The binder covers a largely helical surface of an anti-sigma factor antagonist from an Acidobacteriota bacterium. One stretch of this surface runs from serines, across small and hydrophobic side chains, to an arginine. A second contributes more hydrophobic residues and another arginine, which sits in a loop. The 88-residue minibinder meets the site mainly through its first two helices.

The target sequence is: MGLQISIRESADVTILDLQGKATIGVDGDLLSVQLKKLVAKGVRKLLLNLEDVTQLDSSGISAVVGTYVSLSRQGGSLKLLCPGGRVHDVLRVIRLADFIPTFENETQALASFRPQGYAAKP

The starting binder sequence is: NNESKKKYIRELIELIFKLIILAIETDDPHERIEYFEIIEFLLDFVEELVDDPEANEIIRQFKSKVKNLKRKFYKEVKKLEEEEEEEE

Backbone model:
């Protein structure tokens, strides 16, 4: 069973729900092509939901990193939703989560795309 | 375990090479710098995982080359920005 991709929107955030394996071959190519299409269409705020991803290898990770860099250059952002599980452990072992903002909760992830005002008080 | 750790190191090295290719292919010098920052971060992680002194020395030498290339890219970006300002 390969990779399935579903697209959702919440306000100005595009959410990609991934299910299955994002690994070298047809599935990794599918992820890369879909991510490139979204960026080319002008998507600037992208949340990648890895909750149901069972495996993510260097090909899948490189597609994610490439999209992160491209969006950062265009004034947008890529963030990850990974509410635990095996993929979360892989991201932590590779320490990718220290570089790409990663959240365990969708509501928190969506809120992070908006500036939070902090009142500066003495 | 040793075999699981070797697999993770191999995956990291593959990722680093793929990012180097992306850095070479981009026309945007700011993207290139960002790629090398990520590569540098991943090399620090590889160094933490590798417990072979000879391999660690090779990794340190590679990290030094990445740092030098990053410095050259920063200088090139500054030079391009200065040339753009002078055209006005």

All structures and binding outcomes described here are computed predictions, and none has been measured experimentally. Each design adds substitutions to the running best, initially the starting binder, and is compared with it. Substitutions always refer to the binder.

Owing to L19P, L22Q, Y35R and F45M together, the complex in design 1 is predicted to weaken. Originally, L19 rests against target V65, L22 grazes target S62 and G66, Y35 covers target G66 and V69, and F45 lies across target V93, I94 and R95. The variant has no reliable placement. A proline inside helix 1 and a charge over a nonpolar patch are both plausible causes, but neither is isolated.

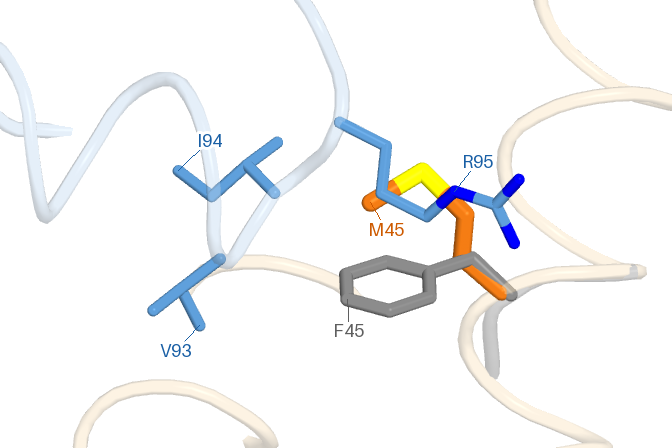
F45M near target V93, I94 and R95, with the variant laid onto the earlier pose; in the close-ups, the old side chain is gray, the new one orange and the target's residues blue. Here and below, any dashes link polar atoms that lie close in one sampled model; the text follows the consensus of the predictions, so the two can differ.

Predicted affinity for design 2, the L19G and E34K variant, goes down. L19 had contacted target V65 and E34 target V69, and the new binding mode is uncertain. Glycine removes a hydrophobic side chain and tends to destabilize helices, while lysine reverses a charge not far from target R73. Either could contribute.

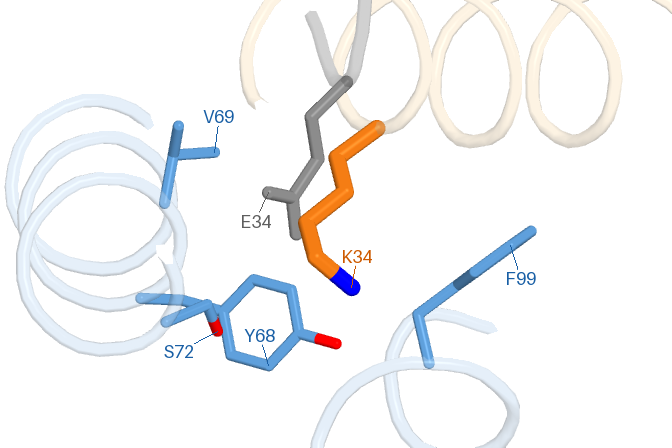
E34K with target Y68, V69, S72 and F99.

Taken on its own, L12Q in design 3 appears to be binding-neutral in the prediction. The leucine in helix 1 touches target I94, whereas glutamine finds no lasting partner. Binder E11 and E14 also lose their hydrogen bonds to target S58, while L19 gains contact with target S62. The leucine contact therefore seems dispensable here, and the starting binder remains the running best.

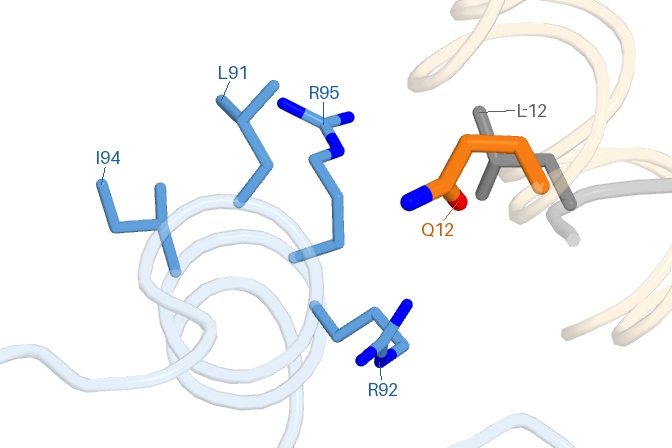
L12Q with target L91, R92, I94 and R95.

With L12I and H30F, predicted binding for design 4 comes out stronger than for the running best, and both substitutions are carried forward. I12 does not keep the leucine's hold on target I94. In helix 2, however, F30 lies against target R73, where histidine had no consistent contact. An aromatic ring suits the long chain and flat charged group of arginine, which may explain the gain, although the two changes are not separated.

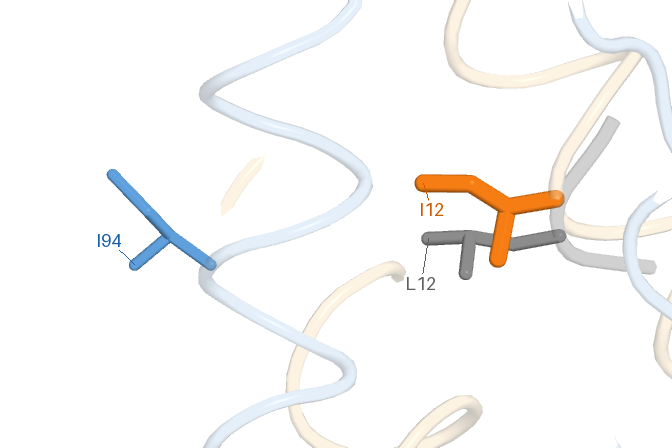
L12I beside target I94.

Scoring E31D in design 5 suggests much poorer binding to the target. E31, in helix 2, lies against target V69 and R73, but with aspartate the binder cannot be placed reliably. Since the charge is unchanged, the likely difference is the extra methylene of glutamate, which gives reach and nonpolar surface, or its greater preference for helices.

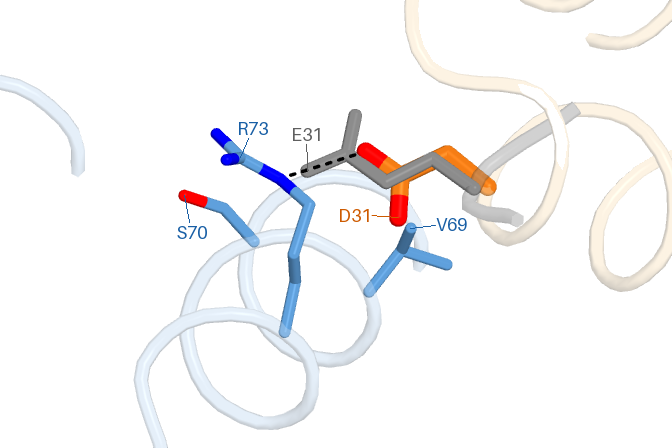
E31D with target V69, S70 and R73.

Engineered into the running best, the L15Q substitution of design 6 greatly loosens predicted binding. L15 extends from helix 1 onto target I61 and S62, and the glutamine variant has no well-defined complex. Burying a polar amide against isoleucine is probably costly. The same exchange is tolerated at binder position 12, so these neighboring leucines appear to have very different roles.

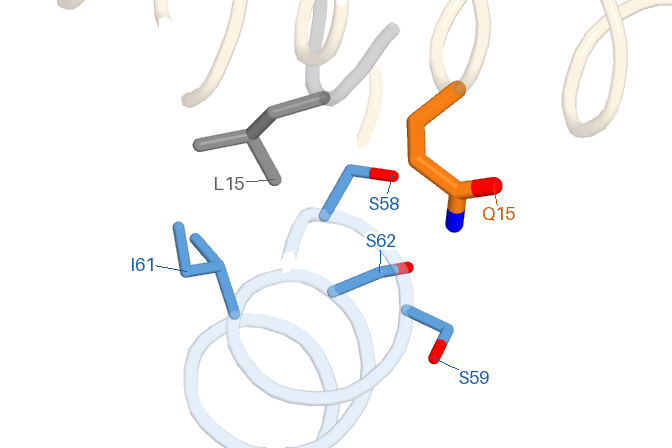
L15Q with target S58, S59, I61 and S62.

Owing to K18I, Y35F, I38K and F45L, the modelled complex in design 7 weakens sharply. In the running best, K18 hydrogen-bonds to target S58 and touches S59 and S62, Y35 covers target G66 and V69, I38 meets target F99, and F45 meets target R95. No dependable pose remains. Putting a nonpolar residue among serines and a charged one against phenylalanine reverses the chemistry at both sites, though no single substitution can be blamed.

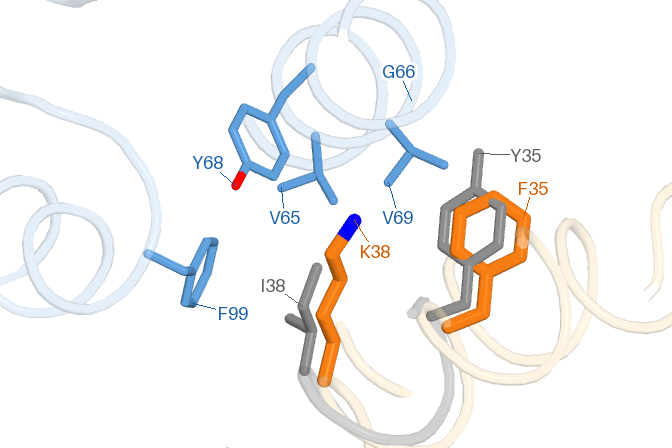
I38K and Y35F near target V65, G66, Y68, V69 and F99, with the variant laid onto the earlier pose.

Predicted affinity for design 8, the Y8F and Y35L variant, goes down steeply, and its pose is unresolved. Y8 has no persistent target contact in the running best, whereas Y35 lies over target G66 and V69. Glycine leaves a hollow on a helix that a broad ring may fill better than leucine, but an effect of Y8F cannot be excluded.

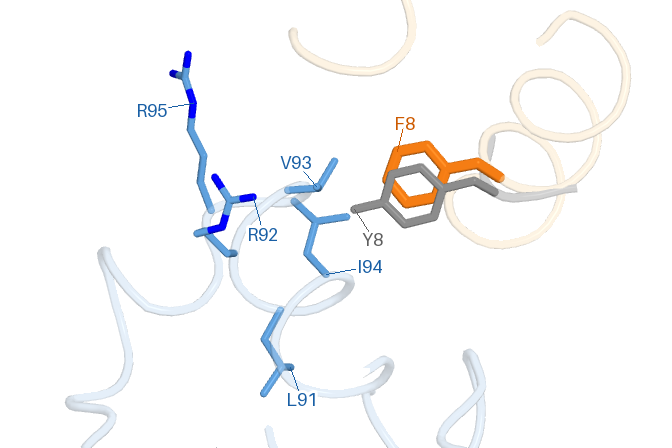
Y8F with target L91, R92, V93, I94 and R95.

Taken together, L15Q, K18S, L19S and E31T in design 9 appear to disfavor predicted binding strongly. The original residues span the target from S58 through I61, S62 and V65 to V69 and R73, and the variant finds no convincing position there. L15Q alone already causes a large predicted loss, so little can be learned about the other three.

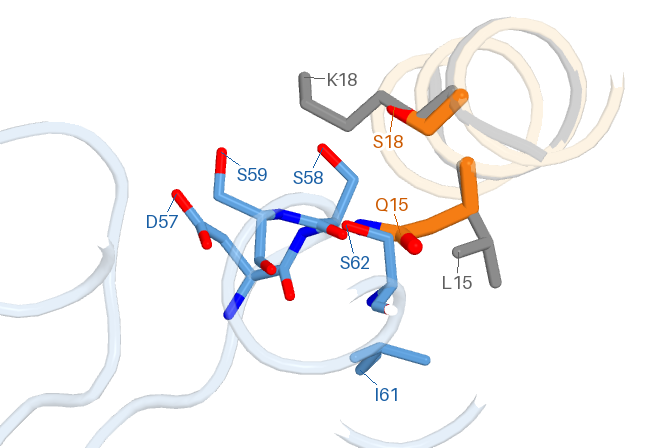
L15Q and K18S near target D57, S58, S59, I61 and S62, with the variant laid onto the earlier pose.

With L19M and E34Y, computed binding for design 10 comes out weaker than for the running best. M19 keeps the contact with target V65 and adds S62, while Y34 keeps target V69 and adds S72 and R73. These broader contacts do not explain the decline, though losing an acid near the arginine or introducing a flexible methionine might.

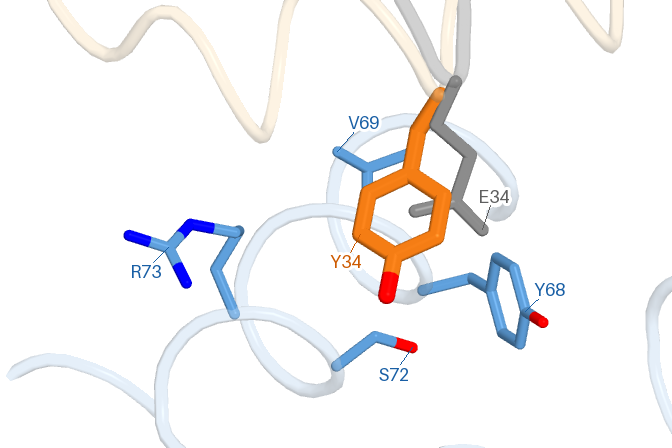
E34Y with target Y68, V69, S72 and R73.

Scoring F45L in design 11 suggests better binding to the target, and this becomes the running best. In the preceding best, the phenylalanine in helix 2 contacts only target R95, whereas leucine reaches both I94 and R95. The smaller, branched side chain probably fits more closely beside this loop. Its presence in design 7 shows how a substitution predicted to help can be hidden by its companions.

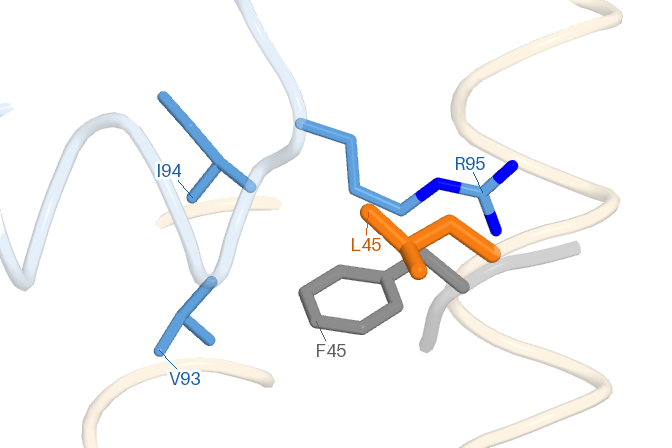
F45L with target V93, I94 and R95.

Engineered into the running best, the E11Y substitution of design 12 roughly preserves predicted binding and is not retained. Glutamate hydrogen-bonds from helix 1 to the backbone of target S58. Tyrosine instead bonds to the backbone of target L56 and D57, and touches D57, S58, I61, V90 and I94. The position evidently has room for a large ring, but the wider footprint brings no clear benefit.

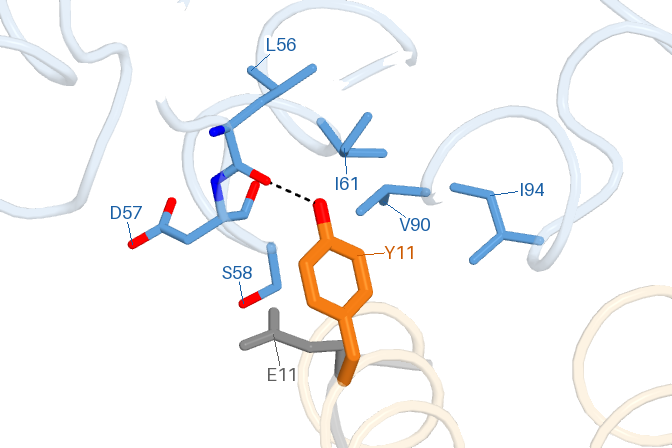
E11Y with target L56, D57, S58, I61, V90 and I94.

Owing to L15N, D28K, E34V and E48Y, the complex in design 13 is predicted to weaken greatly, leaving no trustworthy pose. D28, in the loop between the binding helices, had formed a salt bridge with target R73, and E48 another with target R95. The variant removes both acids, alters the residue over target V69, and again sets an amide where L15 met target I61. Any of these could contribute.

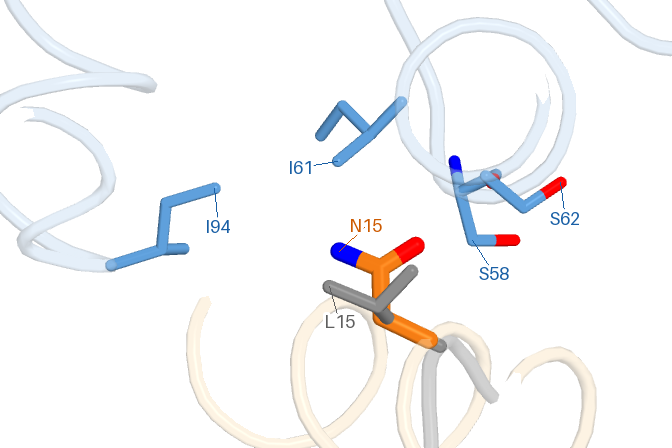
L15N near target S58, I61, S62 and I94, with the variant laid onto the earlier pose.

Predicted affinity for design 14, the I38V variant, goes down. Isoleucine in helix 2 contacts target F99, and valine contacts both V65 and F99, so no lost partner accounts for the result. The missing methyl group may leave this hydrophobic patch less well filled in the present background.

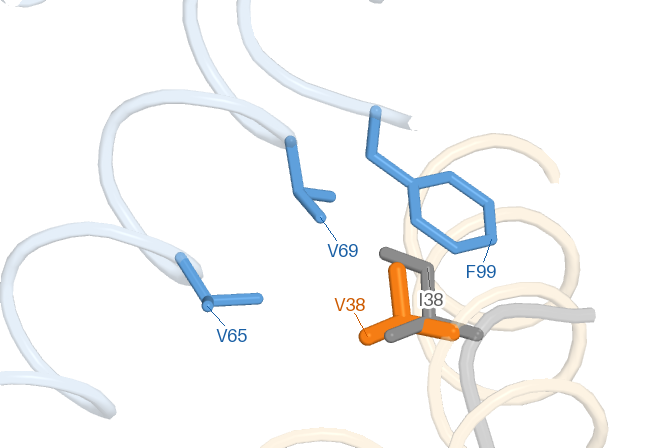
I38V with target V65, V69 and F99.

Taken as a pair, E11L and F41H in design 15 appear to favor predicted binding strongly, and both are carried forward. L11 gives up the hydrogen bond to the backbone of target S58 and settles against D57, S58 and I61. H41 keeps the phenylalanine's contacts with target D98 and F99 but leaves R95. Removing an acid beside target D57 may help, although E11Y does so without a gain. A polar ring may also suit target D98, but the credit cannot be divided.

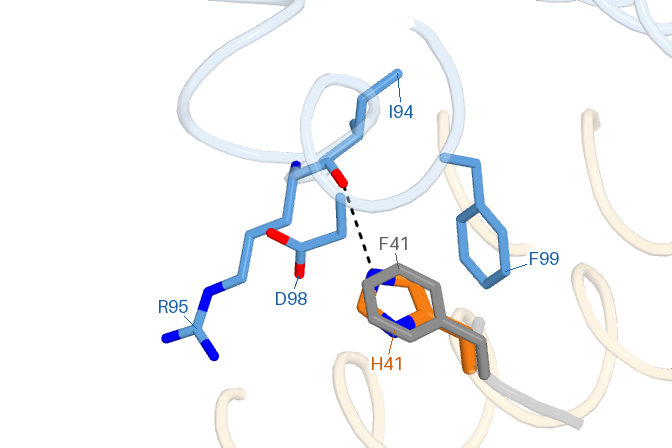
F41H with target I94, R95, D98 and F99.

With K18N, I33G, I38V and L49M, predicted binding for design 16 comes out stronger than for the running best, and all four are kept. Lysine had hydrogen-bonded to target S59; the shorter asparagine bonds to the backbone of S58 and stays against S62. V38 exchanges target Y68 for V65 while retaining F99. Position 33 makes no lasting contact before or after, M49 newly brushes target V93, and binder F30 gains target S72. Since I38V alone is unfavorable in design 14, its companions may outweigh it, or its effect may depend on background.

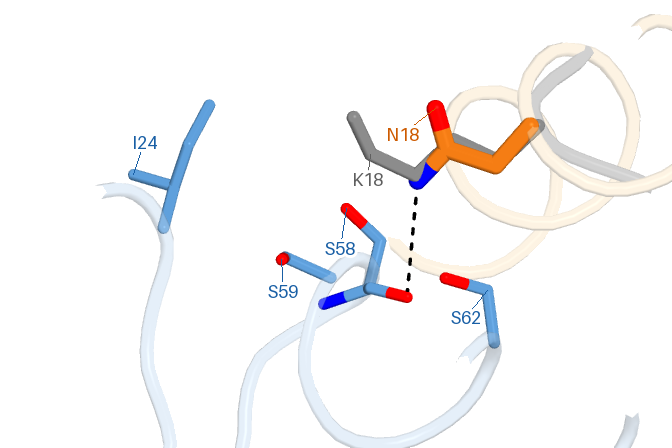
K18N with target I24, S58, S59 and S62.

Scoring E14Q, L15F, D28N and E34K in design 17 suggests far poorer binding to the target. Q14 loses the hydrogen bond to target S58, N28 the salt bridge to target R73, and K34 the hydrogen bond to target Y68. F15 spreads beyond target I61 and S62 to V65 and I94, perhaps crowding binder L19 and V38, which lose target S62 and V65 respectively. New interactions of binder E31 with target R73 and binder H41 with target D98 apparently do not compensate.

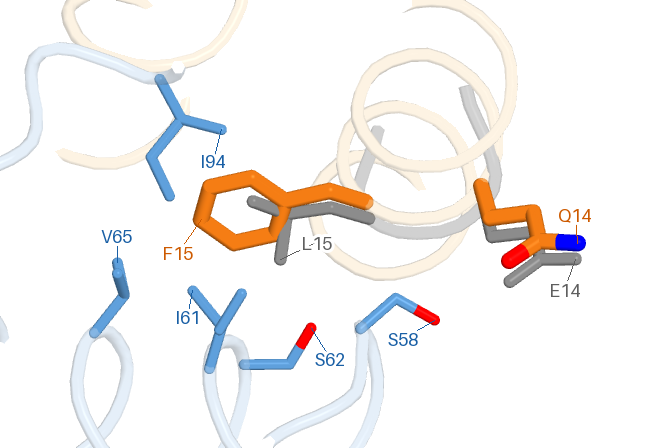
L15F and E14Q with target S58, I61, S62, V65 and I94.

Engineered into the running best, the F30E, H41F, L42T and F62L substitutions of design 18 loosen predicted binding. E30 forms a salt bridge with target R73 but lets go of S72. F41 regains target R95, while the salt bridge from binder E48 to that arginine disappears. T42 loses a marginal contact with target I94, and binder position 62, in helix 3, has no regular target contact either way. Smaller residues at these last two positions might also disturb the binder's own fold.

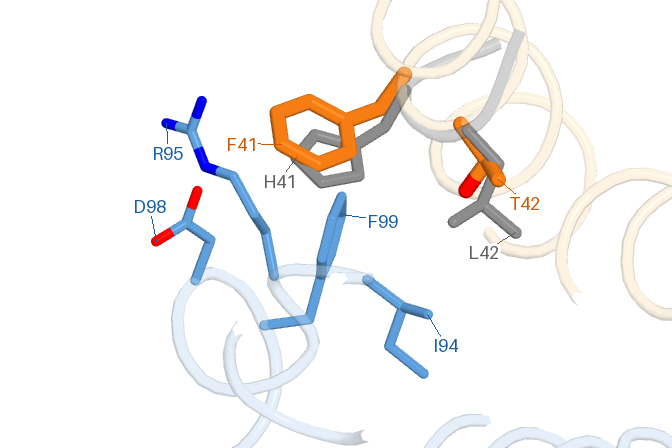
H41F and L42T with target I94, R95, D98 and F99.

Owing to K7W, E14Y, H41V and L45F, the modelled complex in design 19 weakens markedly. W7 reaches target V90, where lysine had no stable contact, but Y14 merely skims target S58 in place of a hydrogen bond. V41 keeps target F99 and loses D98. F45 adds target V93, yet reverses the substitution favored in design 11. Added aromatic surface does not seem to repay the lost polar contacts.

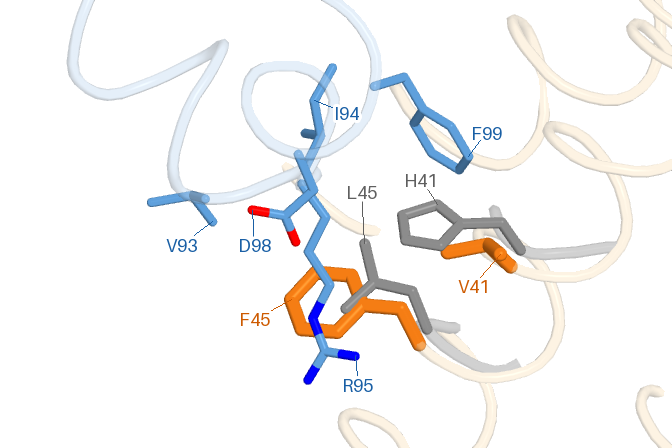
L45F and H41V with target V93, I94, R95, D98 and F99.

The overall best is design 16, which carries E11L, L12I, K18N, H30F, I33G, I38V, F41H, F45L and L49M. It is predicted to bind far better than the starting binder, with a confidently modelled interface.

Its sequence is: NNESKKKYIRLIIELIFNLIILAIETDDPFERGEYFEVIEHLLDLVEEMVDDPEANEIIRQFKSKVKNLKRKFYKEVKKLEEEEEEEE

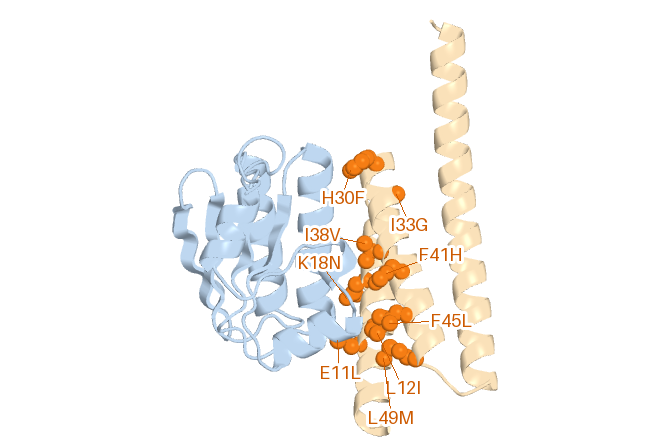
The whole final complex, with the target pale blue, the binder pale orange and the side chains that differ from the start shown as orange spheres.

The predictions favor a hydrophobic center edged by polar contacts. The clearest preferences, from single substitutions, are leucine at binder position 15 against target I61 and S62, glutamate at 31 against target V69 and R73, and leucine over phenylalanine at 45 beside target I94 and R95. Binder L19, Y35 and an aliphatic residue at 38 complete the center over target V65, G66, V69 and F99, while position 12 is more forgiving.

Evidence for the edges comes from combined substitutions and is less certain. It favors binder L11 near target I61, hydrogen bonds from E14 and N18 to target S58 and from E34 to target Y68, and H41 beside target D98 and F99. The target's arginines are best met by binder D28 and F30 at R73, and by E48 at R95. The predictions disfavor a polar residue at 15, a shorter acid at 31, wholesale removal of the interface acids, and bulk added merely to touch more of the target.